# Antibody interface review: a cold-shock domain protein from Kutzneria

The target is a protein from Kutzneria that contains a cold-shock domain (CSD), and the sequence used may cover only that domain. The binder is an antibody Fv, with each chain numbered sequentially.

Target: MAEGTVTWWHGGKGYGFVCPDGGGPDLTVYFTQLRDGLTKLVQGDRVSYELVTTSKGPLVVNVRTAVDHERK

Starting heavy and light chains: VH: EVQLVESGGGLVQPGGSLRLSCAASGYTSTEYYDHWVRQAPGKGLEWIGGINVQIDLEIFSPKFKGRFTISADTSKNTAYLQMNSLRAEDTAVYYCARLDLLSLRSYWGQGTLVTVSS VL: DIQMTQSPSSLSASVGDRVTITCRASSSDDDDEYHWYQQKPGKAPKLLIYSATTLQSGVPSRFSGSRSGTDFTLTISSLQPEDFATYYCQQEDSSTFVATFGQGTKVEIK

Structure prediction before any mutation:
């Protein structure tokens, strides 16, 4: 499980980008992988996710709101 | 250079079918959205529907659902518009377009004319 | 069904004029997407502005877009000879992902 920050969201096509905490290029996230009742992402949101390899290439799956207990 | 080329247009009788093709060349990314837009002579643009093959997502304008289908063959870098039960009001220039989901660049073909007439 | 109404349907202008085209959505959600396209006779449409305000790469800075509620505006600050064309707005519904074009605005030489 990895974490990142949402950099952009396209409401009209249901996708956007996440900047990984561990570095590297932004990852594409599709609405079909949002979990826990999420229907969209917002720039600046903190998310957790998994990265899997598929026959159609890498896919970000199981996207959830990241919890930061330290802030509170 | 990226190019989209539509083909398969022509004259067809009412009630007939046509399959339009949209072949992309010079495009190597895997994250894109293909869509079809038509324009009747002297009229405005009308969106038909689109496809994201990577996530098996197809979206249609309610007007065309049931008569038109969109598909793709990624091995040929080609999208298709299957049109059935054609009517005179389907006479239009049909454009294909591709949105690169990473760069947000939009590519368009030059259109293919479909004429539905007896 | 969403309707996009453009105003005006046509206008005449001179080179150097400021041109404003308005598009009104019959219904909108804050997450819906709005775009502006340019089309010249015999050519495919060209995306000018996406997400209401963001210029597509390669589009001159004289083009700008804005949103106020369900009203969306395309402005050309100083019209150039190559800007005489028909302009279309488009909404993309954030719930259904269905796209809808406005009826178009033709910008002609005065």
């Amino acid at each position: 499980m990895a974490e990142g920050t949402v950099t952009w969201w396209h409401g009209g096509k249901g996708y956007g980008f996440v900047c990984p905490d561990g570095g590297g290029p932004d990852l594409t996230v599709y609405f079909t992988q949002l979990r826990d009742g999420l229907t969209k992402l917002v720039q600046g949101d903190r998310v957790s996710y998994e990265l899997v390899t598929t026959s159609k290439g890498p896919l970000v799956v199981n996207v959830r709101t990241a919890v930061d207990h330290e802030r509170k | 250079e990226v190019q989209l080329v539509e083909s398969g247009g022509g004259l067809v009788q009412p009630g007939g079918s046509l399959r339009l093709s949209c072949a992309a060349s010079g495009y190597t990314s895997t994250e894109y959205y293909d869509h079809w837009v038509r324009q009747a002579p002297g009229k405005g643009l009308e969106w038909i529907g689109g496809i994201n093959v990577q996530i098996d997502l197809e979206i249609f304008s309610p007007k065309f659902k049931g008569r038109f289908t969109i598909s793709a063959d990624t091995s040929k870098n080609t999208a298709y518009l299957q049109m059935n039960s054609l009517r005179a009001e389907d006479t239009a220039v049909y454009y294909c377009a591709r949105l690169d989901l990473l760069s947000l660049r939009s590519y368009w073909g030059q259109g293919t004319l479909v004429t539905v007439s007896s | 069904d969403i309707q996009m109404t453009q105003s005006p349907s046509s206008l005449s202008a001179s080179v150097g004029d400021r041109v404003t085209i308005t598009c009104r959505a019959s219904s909108s959600d804050d997450d819906d997407e709005y775009h502006w396209y340019q089309q010249k006779p015999g050519k495919a449409p060209k995306l000018l502005i996406y997400s209401a305000t963001t210029l597509q790469s390669g589009v001159p800075s004289r083009f700008s877009g804005s949103r106020s509620g369900t009203d969306f505006t395309l402005t050309i600050s100083s019209l150039q000879p190559e800007d005489f064309a028909t302009y279309y707005c488009q909404q993309e519904d954030s719930s259904t992902f269905v796209a809808t074009f406005g009826q178009g605005t033709k910008v002609e030489i005065k």

The site on the target includes strands bearing W8, H10, Y15, F17, T28 and Y30, a loop running through G11, G12 and K13, and a short helix at F31 and T32. K40 and K56 lie in other loops.

All structures and effects on binding reported here come from computation, and none has been measured. Each candidate makes one swap in the reference, meaning the best design so far, and is judged against it.

## The CDR3 loops at Y15, Y30 and K13

Heavy L101R is predicted to be very harmful. The CDR-H3 leucine packs against target Y15 and Y30 and makes a backbone hydrogen bond to Y15. Arginine keeps all of this and adds a hydrogen bond to Y30, although heavy E31 stops packing against target T28. A long, charged side chain probably suits this aromatic patch poorly, despite the extra bond.

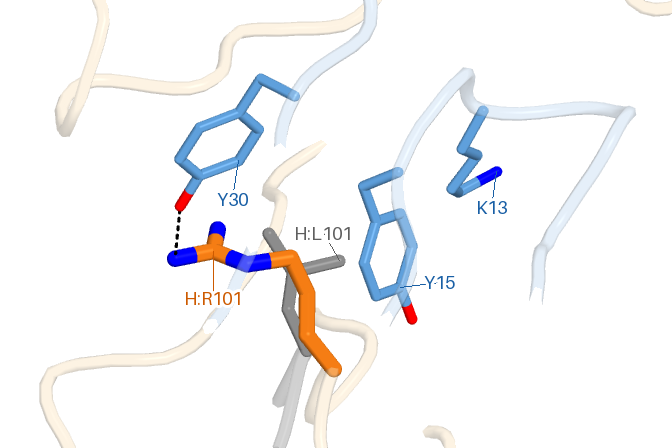
Heavy L101R beside target K13, Y15 and Y30, with the old side chain gray, the new one orange and target residues blue. Only one of the repeated predictions is pictured each time, with dashes for its possible hydrogen bonds; the description keeps to bonds found in a majority of the models.

Light F97V is also predicted to do great harm. This CDR-L3 phenylalanine lies across target G12, K13, G14 and F31, and the smaller valine misses G14. Glycine leaves the backbone exposed, which a flat ring may cover better.

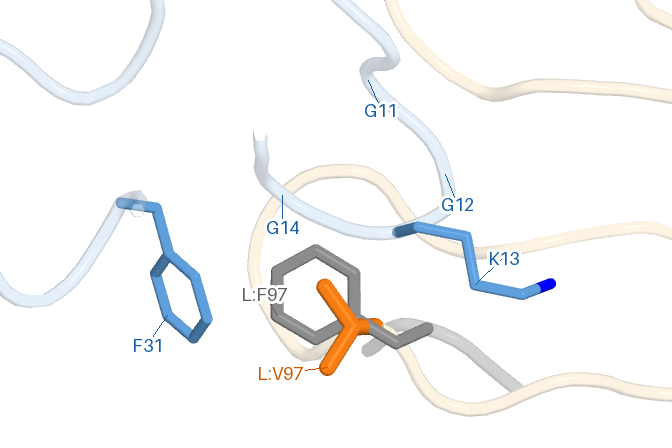
Light F97V with target G12, K13, G14 and F31.

For light E92S, the prediction is severe harm. The CDR-L3 glutamate packs against target G12 and forms a salt bridge with K13. The serine candidate yields no reliable pose, so its contacts are unknown, but losing the charge is a plausible cause.

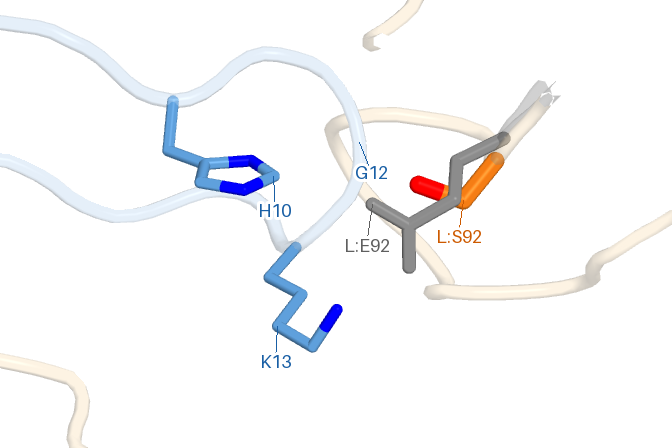
Light E92S laid onto the reference pose, with target H10, G12 and K13.

Heavy L101I is predicted to be harmful. Isoleucine retains the packing and backbone bond to target Y15 but loses Y30. Together with the arginine result, this suggests that the position needs both leucine's nonpolar character and its shape.

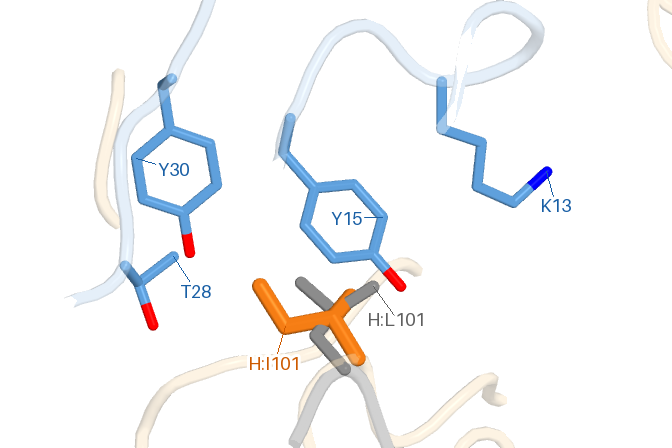
Heavy L101I with target Y15, T28 and Y30.

## The CDR1 loops and their neighbours

Light H35T is predicted to be harmless, with no gain either. The CDR-L1 histidine only grazes target H10, and threonine makes no lasting contact. Light E33 also loses its packing against target G11 and G12, apparently at little cost. The reference keeps histidine.

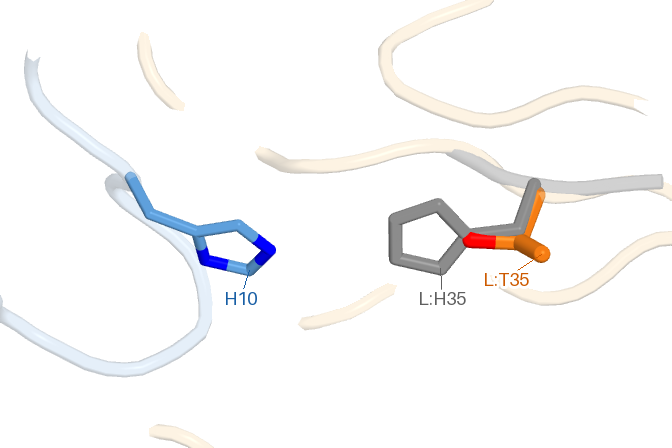
Light H35T near target H10.

Heavy E31V comes out as very harmful in the prediction. The CDR-H1 glutamate packs against target T28 and hydrogen-bonds to it. Valine is shorter and has no polar group for that bond, which may explain the result, though the candidate cannot be placed with confidence.

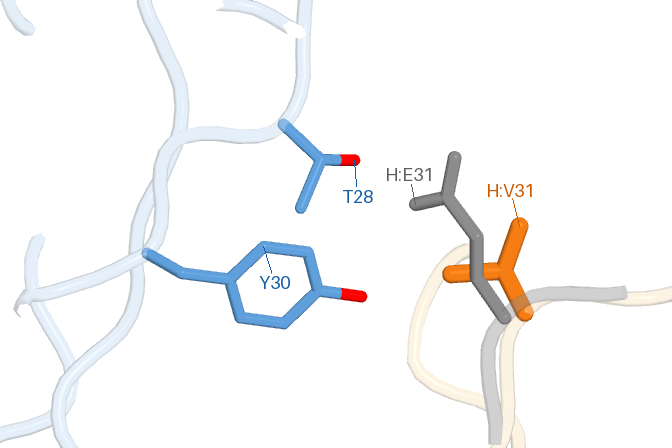
Heavy E31V laid onto the reference pose, with target T28 and Y30.

Back in CDR-L3, light E92D is predicted to be neutral. Aspartate preserves the packing on target G12 and the salt bridge to K13, while heavy Q54 gains contact with target Y30. Set beside serine, it suggests that charge matters more than length here. Glutamate stays in the reference.

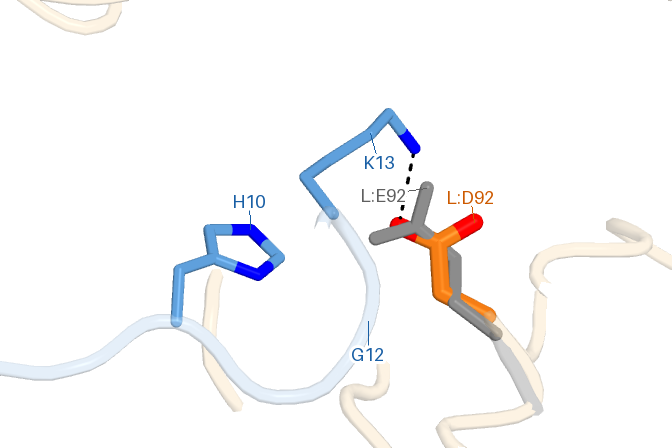
Light E92D with target H10, G12 and K13.

Heavy I55T, in CDR-H2, is predicted to be strongly harmful. Isoleucine rests against target Y30, whereas the threonine candidate has no dependable pose. A smaller, more polar side chain probably gives up useful nonpolar contact with the ring.

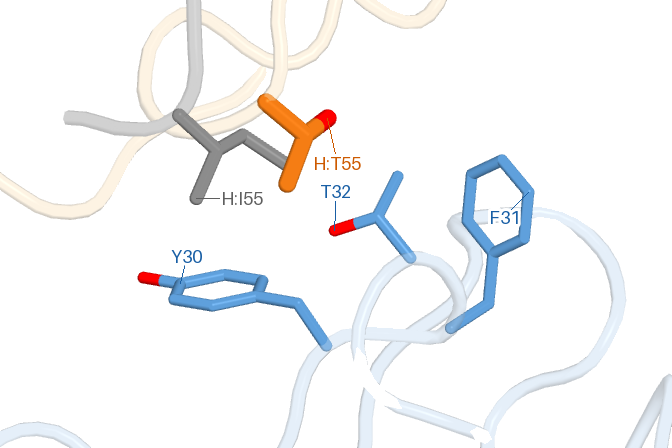
Heavy I55T with target Y30, F31 and T32.

Great harm is likewise predicted for light E33M. This CDR-L1 glutamate lies against target H10, G11 and G12 and hydrogen-bonds to the G11 backbone. Methionine has similar reach but is a poor hydrogen-bond partner, so polarity may be what matters. Its pose is too uncertain to confirm this.

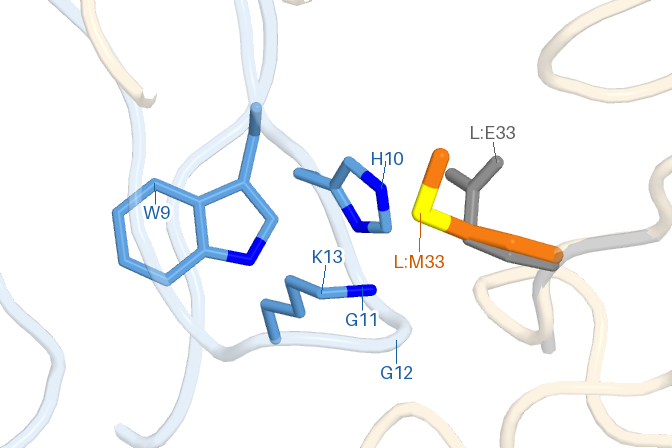
Light E33M laid onto the reference pose, with target H10, G11, G12 and K13.

## CDR-L3 along the glycine loop

Light D93L is predicted to be helpful and becomes the reference. Both aspartate and leucine only brush target G11 and G12, while heavy Q54 gains packing against target Y30. That same contact appears with the neutral light E92D, so the contacts do not explain the improvement.

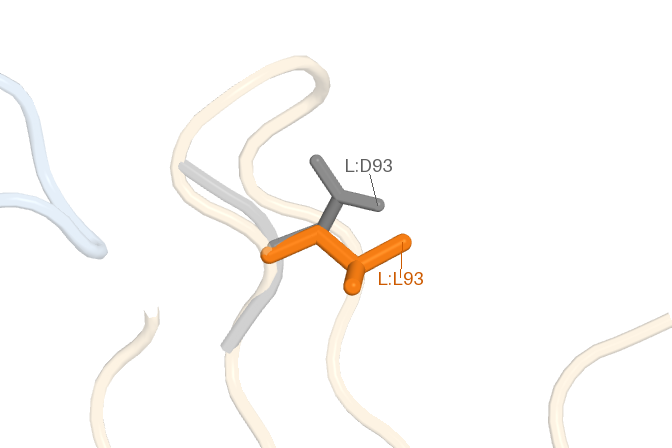
Light D93L, with no target residue close enough to be drawn.

Light F97Y is predicted to be harmless but no better, so phenylalanine stays. Tyrosine covers the same target residues, G12, K13, G14 and F31, and its hydroxyl seems to be tolerated. Elsewhere, heavy E31 loses a hydrogen bond that it makes to target Y30 in the current reference.

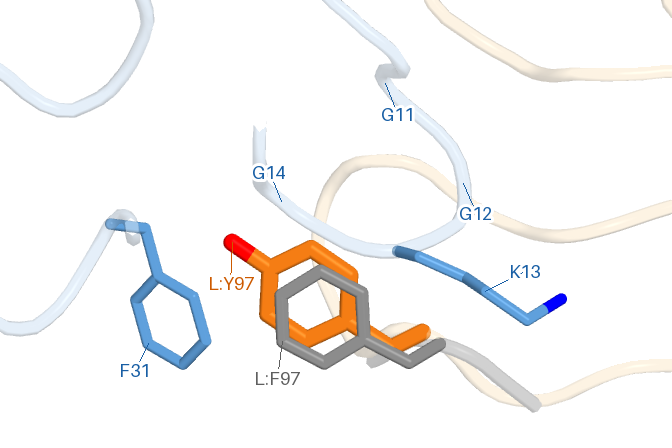
Light F97Y with target G12, K13, G14 and F31.

With light F97L, the predicted effect is harmful. Like valine, leucine misses target G14. Contacts at target Y30 also shift: heavy E31 loses its hydrogen bond, and heavy Q54 trades packing for one. Both rings tried at light 97 reach G14 and outperform both aliphatic residues, which points to a need for a broad, flat side chain.

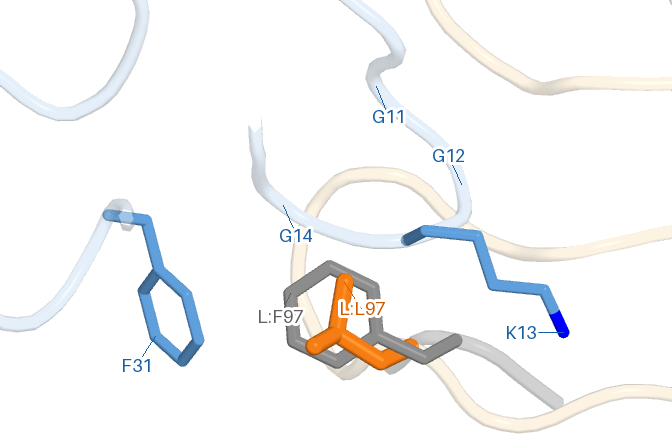
Light F97L with target G12, K13, G14 and F31.

## Around K13, K40 and K56

Heavy L99D is predicted to be helpful and joins light D93L in the reference. The CDR-H3 leucine only packs against target K13, while aspartate keeps that contact and adds a salt bridge. With light E92, the lysine now has two acidic partners, which probably outweighs the loss of light E33 packing against target G11.

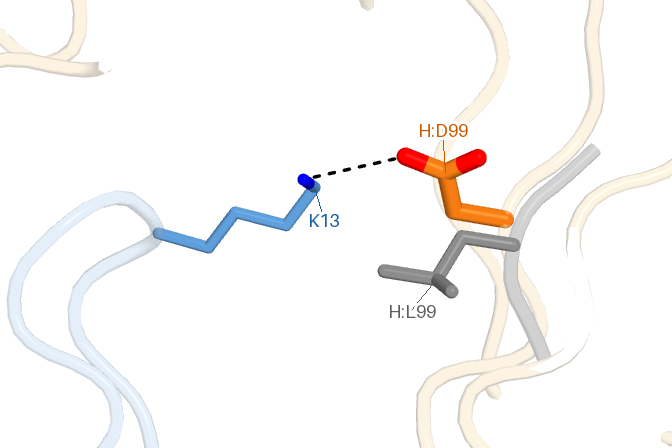
Heavy L99D beside target K13.

The prediction for heavy V53Q is neutral, and the swap is not kept. The CDR-H2 valine has a backbone hydrogen bond to target K56, whereas glutamine holds no persistent contact. That bond seems to contribute little by itself.

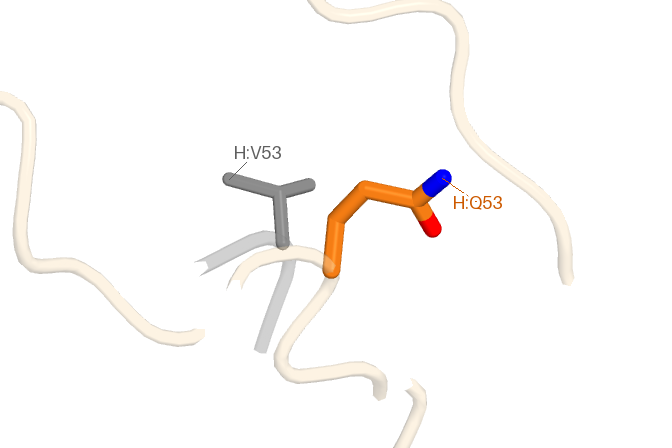
Heavy V53Q, with no target residue near enough to be drawn.

Light S94L is predicted to be very harmful. The CDR-L3 serine packs against target G11, and leucine keeps this while also reaching K40. The contacts show no loss that would explain the result. One possibility is that a bulky nonpolar group crowds K40, which pairs with light D31.

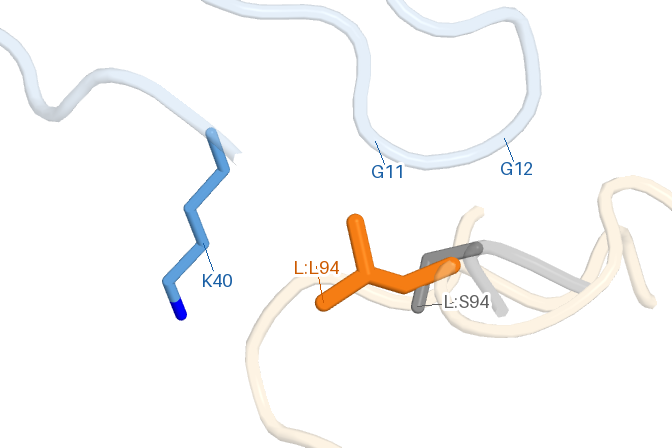
Light S94L with target G11, G12 and K40.

Heavy N52F is predicted to be helpful and is carried forward. The CDR-H2 asparagine scarcely reaches target Y30, but phenylalanine packs against both Y30 and K13. Heavy T30 and Q54 gain hydrogen bonds to the target K56 backbone, and Q54 gains another to Y30. Heavy E31 gives up packing on target T28, as does light F97 on target G12. The ring probably fills spare room between the tyrosine and the lysine, and the new bonds may share in the benefit.

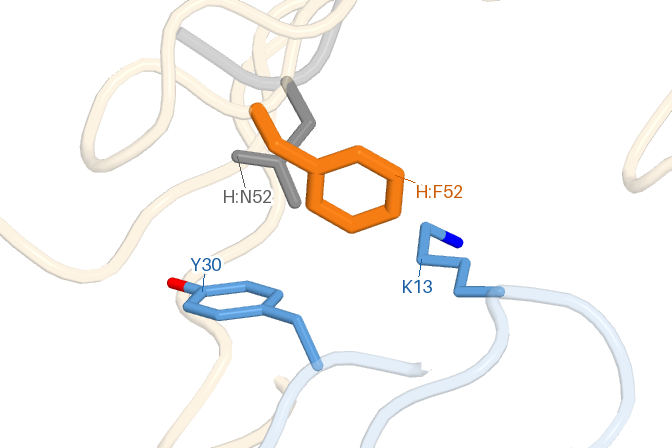
Heavy N52F with target K13 and Y30.

## The resulting complex

The best design carries light D93L + heavy L99D + heavy N52F. It is predicted to be far better than the start, and its interface is modelled with confidence.

Final heavy and light chains: VH: EVQLVESGGGLVQPGGSLRLSCAASGYTSTEYYDHWVRQAPGKGLEWIGGIFVQIDLEIFSPKFKGRFTISADTSKNTAYLQMNSLRAEDTAVYYCARDDLLSLRSYWGQGTLVTVSS VL: DIQMTQSPSSLSASVGDRVTITCRASSSDDDDEYHWYQQKPGKAPKLLIYSATTLQSGVPSRFSGSRSGTDFTLTISSLQPEDFATYYCQQELSSTFVATFGQGTKVEIK

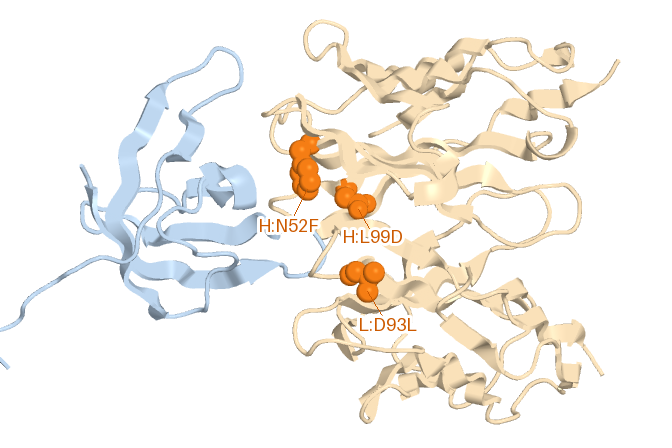
The whole final complex, with the target pale blue, the binder pale orange and side chains that differ from the start as orange spheres.

## What the target wants

At target K13, the predictions favor acidic partners with rings packed alongside. That means aspartate at heavy 99, glutamate or aspartate at light 92, phenylalanine at heavy 52, and phenylalanine or tyrosine at light 97, where the ring also covers target G14 and F31.

Against the target's aromatic residues, they favor well-fitted nonpolar side chains: leucine at heavy 101 for Y15 and Y30, and isoleucine at heavy 55 for Y30. Heavy L57, L102 and L104 meet target F31, F17 and W8 respectively, but are untested. So are the salt bridges from light D31 to target K40 and from heavy D56 to target K56.

Around these contacts, the predictions favor keeping glutamate at heavy 31 and light 33, and the small serine at light 94. Leucine is preferred to aspartate at light 93 for unclear reasons, while light 35 and heavy 53 each tolerate the one swap tried.

The changes to avoid are removing the charge at light 92 or the ring at light 97, putting arginine or isoleucine at heavy 101 or threonine at heavy 55, and placing nonpolar residues at heavy 31, light 33 or light 94. Extra contacts alone are a poor guide, since heavy L101R and light S94L each add one and are predicted to be very harmful.